Side-chain changes in a nanobody against a cellulose binding domain-containing protein

The target, a cellulose binding domain-containing protein from Streptosporangiaceae, had this sequence: APSTQYQFYVIARDAAGNSSPPSGAVTFTTTSGGTGGGCSAAYKVTNSWQGNFQGEVTVQNTGTKATAGWTVKWTFPNGQKITTMWNGTYTQSGGDVTVKNAGYNGTLQPGASALLGFQATWTGTNGLPTGVTCTAS

The starting binder, a nanobody of 117 residues, had this sequence: QVQLQESGGGLVQAGGSLRLSCKASGISVSGSNVTWYRQAPGKERELVALIEYEGYTYTVDSVKGRFTISRDNVQNTVYLEMNNLKPEDTAVYYCNALDIRRQKFYWGQGTQVTVSS

Predicted complex (target, then binder):
Amino acid sequence: APSTQYQFYVIARDAAGNSSPPSGAVTFTTTSGGTGGGCSAAYKVTNSWQGNFQGEVTVQNTGTKATAGWTVKWTFPNGQKITTMWNGTYTQSGGDVTVKNAGYNGTLQPGASALLGFQATWTGTNGLPTGVTCTAS
Amino acid sequence: QVQLQESGGGLVQAGGSLRLSCKASGISVSGSNVTWYRQAPGKERELVALIEYEGYTYTVDSVKGRFTISRDNVQNTVYLEMNNLKPEDTAVYYCNALDIRRQKFYWGQGTQVTVSS
């Protein structure tokens, strides 16, 4: 069954200026219904500034067999536009985004994960996608 | 025209050291968030270290204590000092800058680091 969990990252400093790991992430997890197994995808915004943000999507094989590849889809609600991506290959039409695995991270053993990252623009509001789906092949 | 140029890569024996440079032109490193990523063949590109324009730094656990990120505003350059190198550090290293004023990301072309055992 799909589940949704939201976290967000804040890069924090102590009073002496020392860095610390991010304090949270916004996640959204969806499990596809693929035969013999599925995958989940968790979308998160890792850093956000006025007009730009960086996000990550974690793809996990939730099934019992290795994947041959994976596809993640989501819809941006606020006109966000991807400008670059790594560890995945994207297309975007309006708010609709499709991401396919890169040439090196499509095979995931059961329980294994891939992590793609992207940079994107936004204006007004940087709302989270309402539907993230993952399909393993 | 904005350009980031990485340098300082090369072949080094395990246990050795290298310092990578990300020299910027057309933007100021003092007004930028700069991140080092690396990508080994057949592996995903991954974050290694970052420095924000305010001076805040972060280094991932796998290289903490061995890699240090720093910035020289006079030379307009961000450095990645890499010590006690291991074969698993072999990768192409890329710098990425978010220019806060222009609100744009820029990437360098990468520099190869090869650590032999």
């Amino acid at each position: 069954a799909p589940s949704t969990q939201y976290q967000f990252y804040v890069i924090a400093r102590d009073a002496a200026g020392n860095s610390s790991p991010p304090s949270g992430a916004v996640t959204f997890t969806t499990t596809s219904g693929g035969t013999g197994g599925g995958c989940s995808a968790a979308y998160k915004v890792t850093n956000s500034w006025q007009g730009n943000f960086q996000g990550e999507v974690t793809v996990q094989n939730t099934g019992t067999k290795a994947t041959a590849g994976w596809t993640v889809k989501w819809t941006f609600p606020n006109g966000q536009k991807i400008t670059t991506m790594w560890n995945g290959t994207y297309t975007q039409s309006g708010g609709d985004v499709t991401v396919k695995n890169a040439g090196y991270n499509g095979t995931l053993q059961p329980g294994a994960s891939a992590l793609l990252g992207f940079q994107a623009t936004w204006t007004g509001t940087n709302g989270l996608p309402t539907g993230v789906t993952c399909t393993a092949s | 025209q904005v350009q980031l140029q990485e340098s300082g890569g090369g072949l080094v024996q395990a246990g050795g050291s290298l310092r990578l440079s990300c020299k910027a032109s057309g933007i100021s490193v003092s007004g930028s968030n700069v991140t080092w990523y690396r990508q080994a063949p057949g592996k995903e590109r991954e974050l290694v270290a970052l420095i924000e324009y305010e001076g805040y730094t972060y280094t991932v656990d796998s290289v903490k204590g061995r890699f240090t990120i720093s910035r020289d505003n006079v030379q307009n350059t961000v450095y990645l000092e890499m010590n006690n190198l291991k074969p698993e550090d072999t990768a192409v290293y890329y710098c990425n800058a978010l220019d806060i004023r222009r609100q744009k990301f820029y990437w360098g072309q990468g520099t190869q680091v090869t650590v032999s055992s």

The site was a largely β-strand surface carrying the target's Trp49 and Trp86 among many asparagines and glutamines. The nanobody's framework met Trp86 and its neighbours, CDR3 lay by the target's Trp49, Asn52 and Gln119, and CDR2 reached toward the target's Arg13 and Ser19. Residues are numbered sequentially along each chain, not by an antibody scheme.

All structures and effects here came from computer prediction, and real binding may differ. Each candidate was made from, and compared with, the best design up to that point, called the reference.

The first candidate, E54D/Q103H/F105H, was predicted to bind far worse than the start. The binder's Glu54 had formed a salt bridge with the target's Arg13. In CDR3, Gln103 had hydrogen-bonded to the target's Gln50 and Asn52, while Phe105 lay against its Trp49, Asn52 and Gln119. The candidate could not be placed reliably, so a shorter acid and a smaller, more polar ring at 105 were only possible causes.

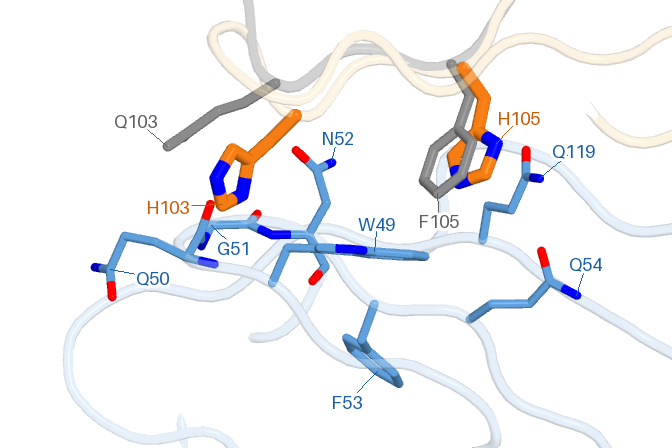
F105H and Q103H are laid onto the earlier pose near the target's Trp49, Gln50 and Asn52, with old side chains gray, new ones orange and target residues blue. Only one of the repeated predictions is pictured each time, with dashes for its possible hydrogen bonds; some don't hold up in repeat predictions, and the text doesn't count them.

With T57I/F105Y, predicted binding was greatly reduced. Position 57, in CDR2, made no lasting contact as either residue. The pose shifted, and Tyr105 kept the target's Asn52 and Gln119 but lost Trp49, which the binder's Ile100 now met. The effects of the two changes could not be separated.

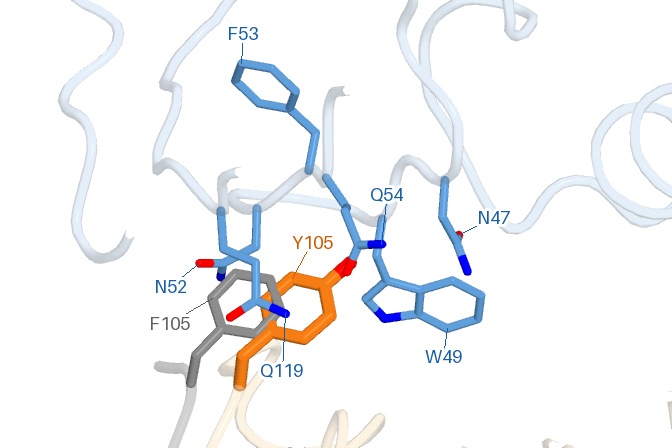
F105Y is shown with the target's Trp49, Asn52 and Gln119.

Y56H/K104E made binding much less likely, by the model. Tyr56 of CDR2 had rested on the target's Ser19, and Lys104 of CDR3 had only brushed its Asn52. No dependable pose emerged to show whether the smaller ring or the reversed charge mattered more.

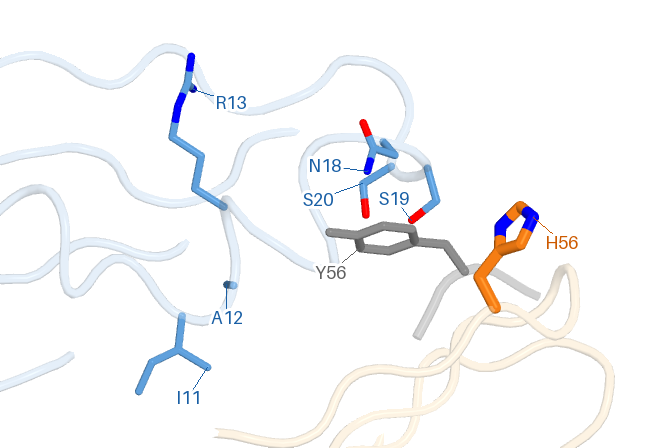
Y56H is shown near the target's Arg13, Asn18 and Ser19.

I100R/Q103G/F105Y improved predicted binding and became the reference. In a shifted pose, Arg100 lay against the target's Trp49, which Ile100 had only grazed; arginine's long chain and flat, charged tip suit an aromatic face. Gly103 gave up the hydrogen bond to the target's Gln50 but kept its backbone bond to Asn52. Tyr105 contacted the target's Asn52, Phe53 and Gln119 and hydrogen-bonded to the backbone of Gln54. Since F105Y had also appeared in the second candidate, its value probably depended on its neighbours, and the gain belonged to the three changes together.

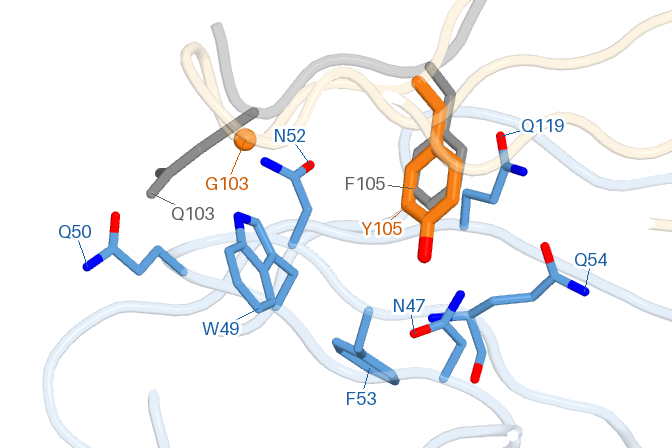
F105Y and Q103G are shown with the target's Gln50, Asn52, Phe53 and Gln54.

For E52N/R100W/Y105I, the model predicted far worse binding and gave no trustworthy pose. The binder's Glu52 had no stable contact in this reference, so the likelier costs lay in CDR3. Tryptophan removed the flexible cation beside the target's Trp49, and isoleucine offered neither tyrosine's ring nor its hydroxyl.

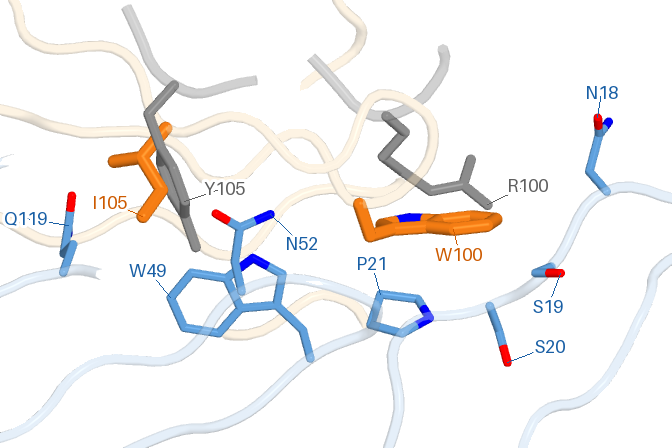
Y105I and R100W are shown with the target's Trp49, Asn52 and Gln119.

Predicted binding fell sharply with N33F/Y58F/R100K. Asn33 of CDR1 had lightly touched the target's Asn47, and Tyr58 of CDR2 its Ala16 and Asn18. Lysine kept the charge at 100 but lacked arginine's flat group for covering the target's Trp49. That loss, or the added bulk at 33, might have contributed, but the complex was too uncertain to tell.

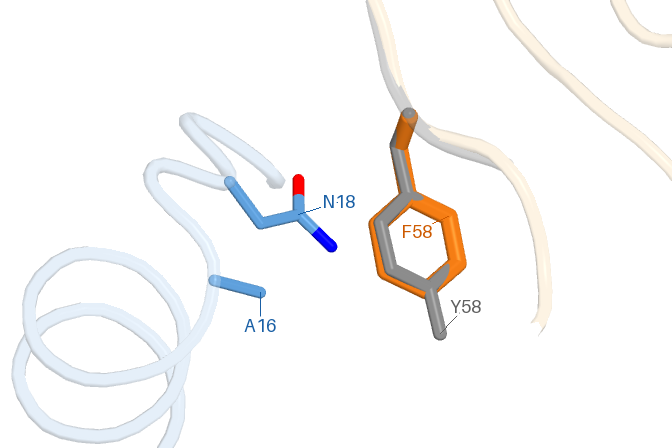
Y58F is laid onto the earlier pose beside the target's Ala16 and Asn18.

The single change Y53W was predicted to bind better and was carried forward. Tyr53 of CDR2 had made no consistent contact, whereas Trp53 met the target's Trp49 as the pose shifted. The larger indole ring probably reached a surface that tyrosine could not, so that CDR2 and CDR3 both engaged the same target tryptophan.

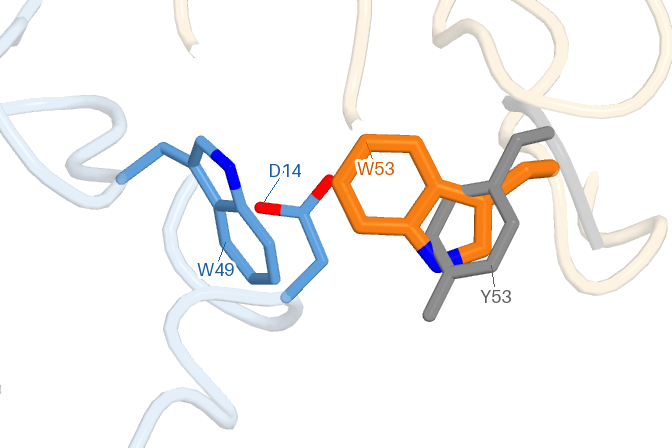
Y53W is shown with the target's Trp49 and Asp14.

E52K/T57I was more likely to bind, by the model, and replaced the reference. The binder's Glu52 had grazed the target's Ile11 and Arg13, but neither Lys52 nor Ile57 held a contact. The pose moved again, and direct contacts did not explain the gain. In this design the backbone of Arg100 hydrogen-bonded to the target's Trp49 and Gln50.

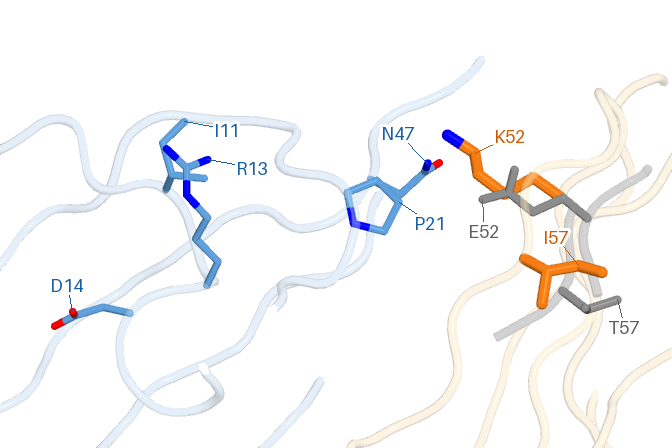
E52K and T57I are shown with the target's Ile11, Arg13 and Asn47.

R102Y greatly reduced predicted binding. Arginine and tyrosine alike made only glancing contact with the target's Gln50, yet the binder's Tyr105 lost its hydrogen bond to the backbone of the target's Gln54. Position 102 may therefore have acted indirectly, through the shape or charge of CDR3.

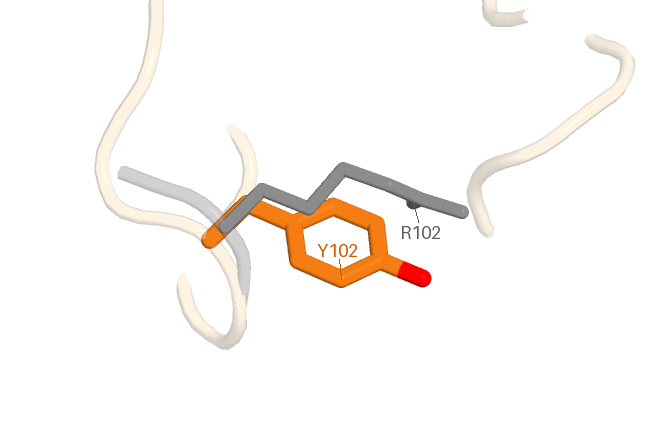
R102Y is shown, with no target residue close enough to be drawn.

The candidate carrying G103T was predicted to bind much worse. Thr103 kept the backbone bond to the target's Asn52 and added a hydrogen bond to the backbone of Gln50. Elsewhere, the binder's Leu98 met the target's Trp49, and its Glu44 gained contact with the target's Leu115. However, Arg100 lost its backbone bonds to Trp49 and Gln50, and Tyr105 no longer lay against the target's Gln54. The new contacts apparently did not repay these losses.

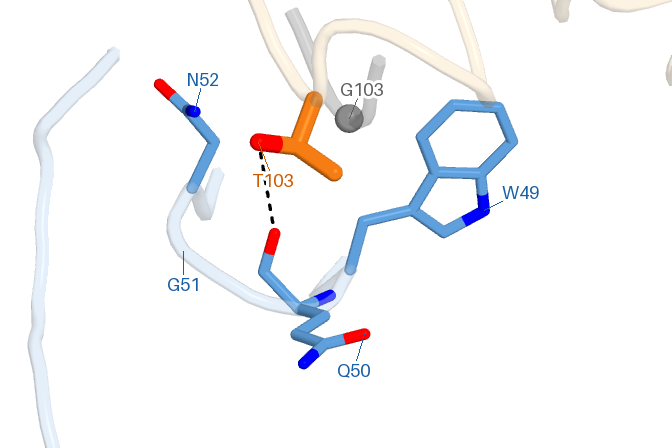
G103T is shown with the target's Trp49, Gln50 and Asn52.

Y58R/R100G/Y105R left binding far less likely, by the model, with no settled pose. The binder's Tyr58 had been marginal, just reaching the target's Ala16. Glycine at 100 removed the side chain that covered the target's Trp49, and arginine at 105 replaced the ring that spanned its Asn52, Phe53, Gln54 and Gln119. Either could have been costly.

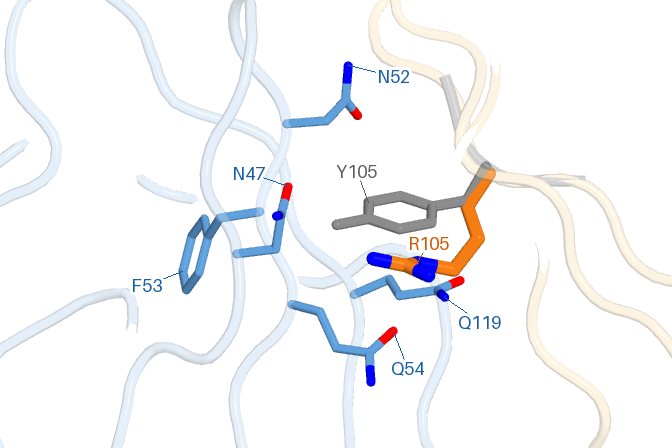
Y105R is laid onto the earlier pose near the target's Asn52, Phe53, Gln54 and Gln119.

A large drop in predicted binding followed R101K/Y105R, which could not be positioned with confidence. R101K preserved the charge of a residue that only skimmed the target's Gln50. Y105R was thus the stronger suspect, since a flexible cation would poorly imitate a rigid ring on this uncharged patch.

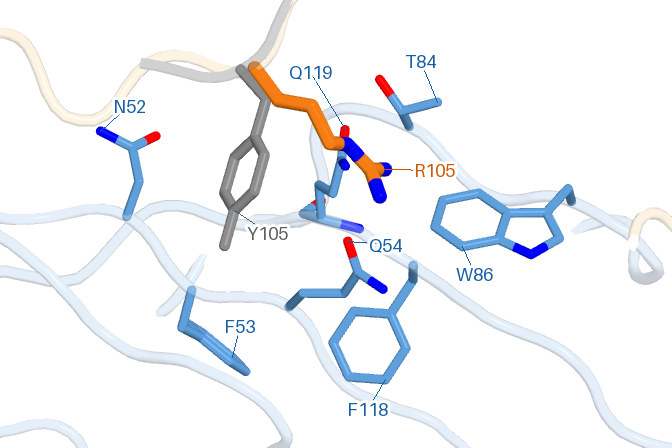
Y105R is laid onto the earlier pose among the target's Asn52, Gln54, Trp86 and Gln119.

K52F/Y105N was predicted to bind far worse, and its placement was unresolved. Asparagine can form hydrogen bonds, but was probably too short to cover tyrosine's patch and reach the backbone of the target's Gln54. The binder's Lys52 had no regular partner, although an indirect cost of phenylalanine there remained possible.

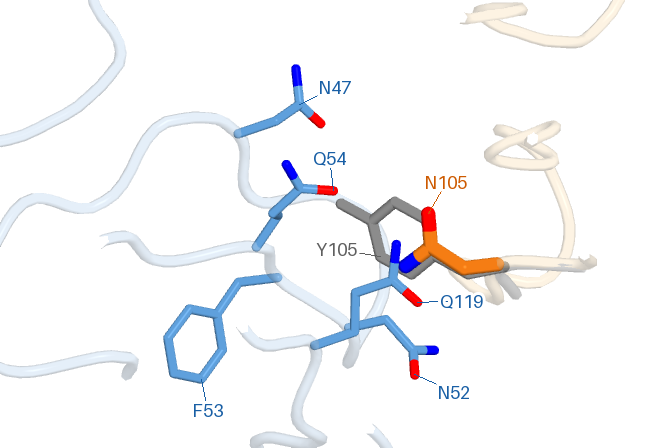
Y105N is laid onto the earlier pose near the target's Asn52, Gln54 and Gln119.

With G103N, predicted binding was strongly reduced. Asn103 lay against the target's Gln50, hydrogen-bonded to its backbone and kept the bond to Asn52. As with threonine, the binder's Leu98 gained contact with the target's Trp49 while Arg100 lost its backbone bonds. The shared pattern suggested that a side chain at 103 competed for Gln50 or altered the loop, whereas glycine let Arg100 sit close.

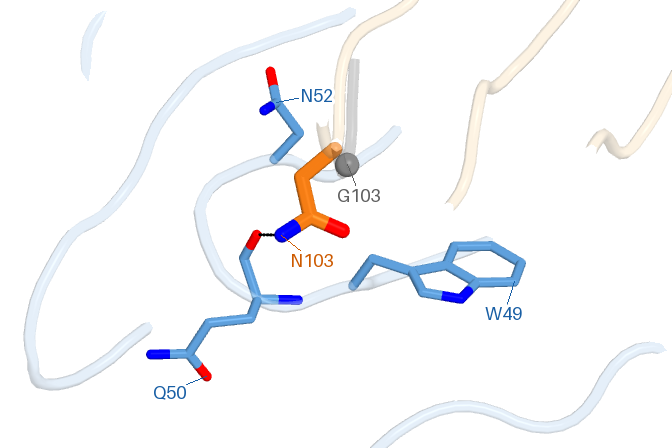
G103N is shown with the target's Trp49, Gln50 and Asn52.

The model rated K52F/L98Q much less likely to bind and found no reliable arrangement. Leu98 of CDR3 had only brushed the target's Asn47 and Trp49, and Lys52 had held no contact, so lost contacts explained little. K52F had now appeared in two poor candidates, but never alone.

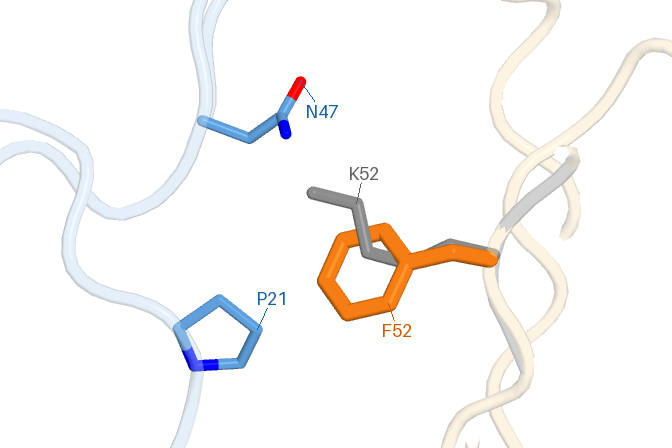
K52F is laid onto the earlier pose near the target's Pro21 and Asn47.

W53R/N96R/R102Y brought a steep fall in predicted binding and no credible pose. It removed the indole that met the target's Trp49 and put a long cation where the binder's Asn96 had hydrogen-bonded to the target's Gln119. R102Y had been harmful alone, so the cost of the other changes was unknown.

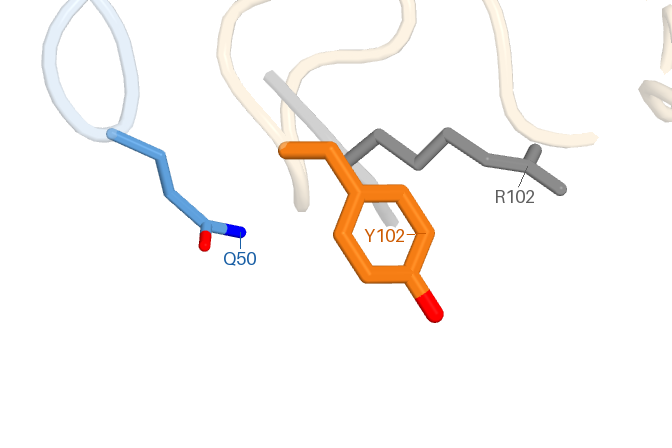
R102Y is laid onto the earlier pose beside the target's Gln50.

For W53F/R100W, predicted binding was much reduced. The pose shifted, and the binder's Phe53, like the original tyrosine, held no contact with the target's Trp49. Trp100 still lay against Trp49 and kept the backbone bond to it, but lost the one to the target's Gln50. Moving the indole from 53 to 100 did not appear to be an even exchange.

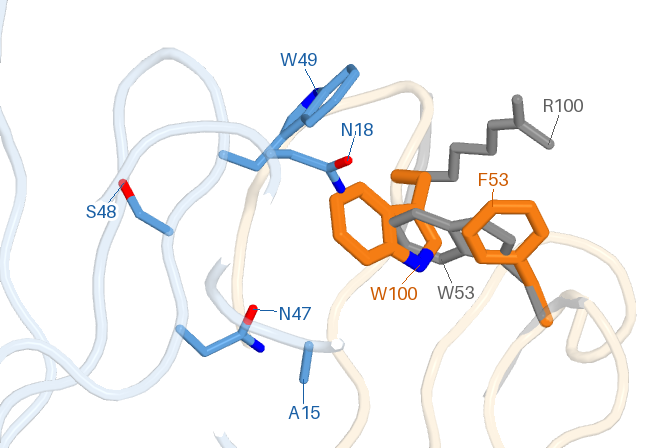
R100W and W53F are shown near the target's Asn47, Ser48 and Trp49, with the old binder laid onto the new pose.

R101T was predicted to bind worse, though by a smaller margin. Thr101 lost arginine's faint contact with the target's Gln50, and the neighbouring Arg100 lost its backbone bond to that residue. Arg101 may have helped to hold this stretch of CDR3 in place.

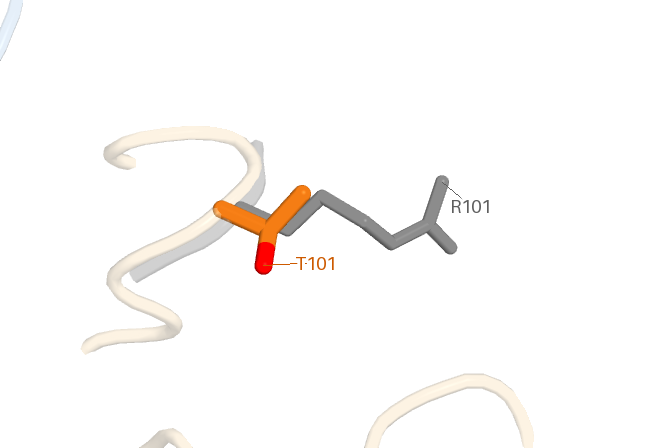
R101T is shown, with no target residue near enough to appear.

The best design overall was the eighth candidate, which carried E52K/Y53W/T57I/I100R/Q103G/F105Y relative to the start. It had a confidently modelled interface and was predicted to bind far better than the starting nanobody.

Its sequence was: QVQLQESGGGLVQAGGSLRLSCKASGISVSGSNVTWYRQAPGKERELVALIKWEGYIYTVDSVKGRFTISRDNVQNTVYLEMNNLKPEDTAVYYCNALDRRRGKYYWGQGTQVTVSS

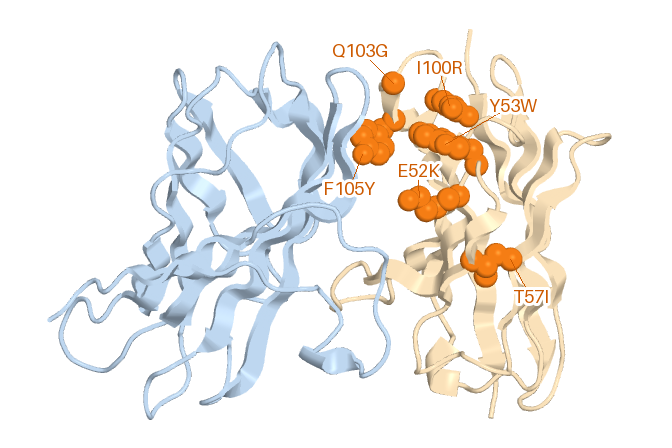
The whole final complex is shown with the target pale blue, the binder pale orange and the side chains that differ from the start as orange spheres.

The predictions favored a binder that covered both target tryptophans and hydrogen-bonded to the backbone nearby. Around the target's Trp86, the framework's Tyr37, Arg45 and Trp107 supplied broad side chains, while Gln39 and Glu44 hydrogen-bonded to the target's Tyr104 and Asn105, respectively. These contacts persisted from the start, although the positions were never varied. At the target's Trp49, the model preferred a large indole at binder position 53 and arginine at 100. Along the target's Asn52 to Gln54, it favored glycine at 103 and tyrosine at 105, with the binder's Asn96 bonding to the target's Gln119. The starting salt bridges to the target's Arg13 were absent from the final interface.

The predictions argued against smaller rings at 53, against threonine or asparagine at 103, and, from combined changes only, against non-aromatic residues at 105. They also favored keeping Arg101 and Arg102, which hardly touched the target but whose replacement cost hydrogen bonds elsewhere in CDR3.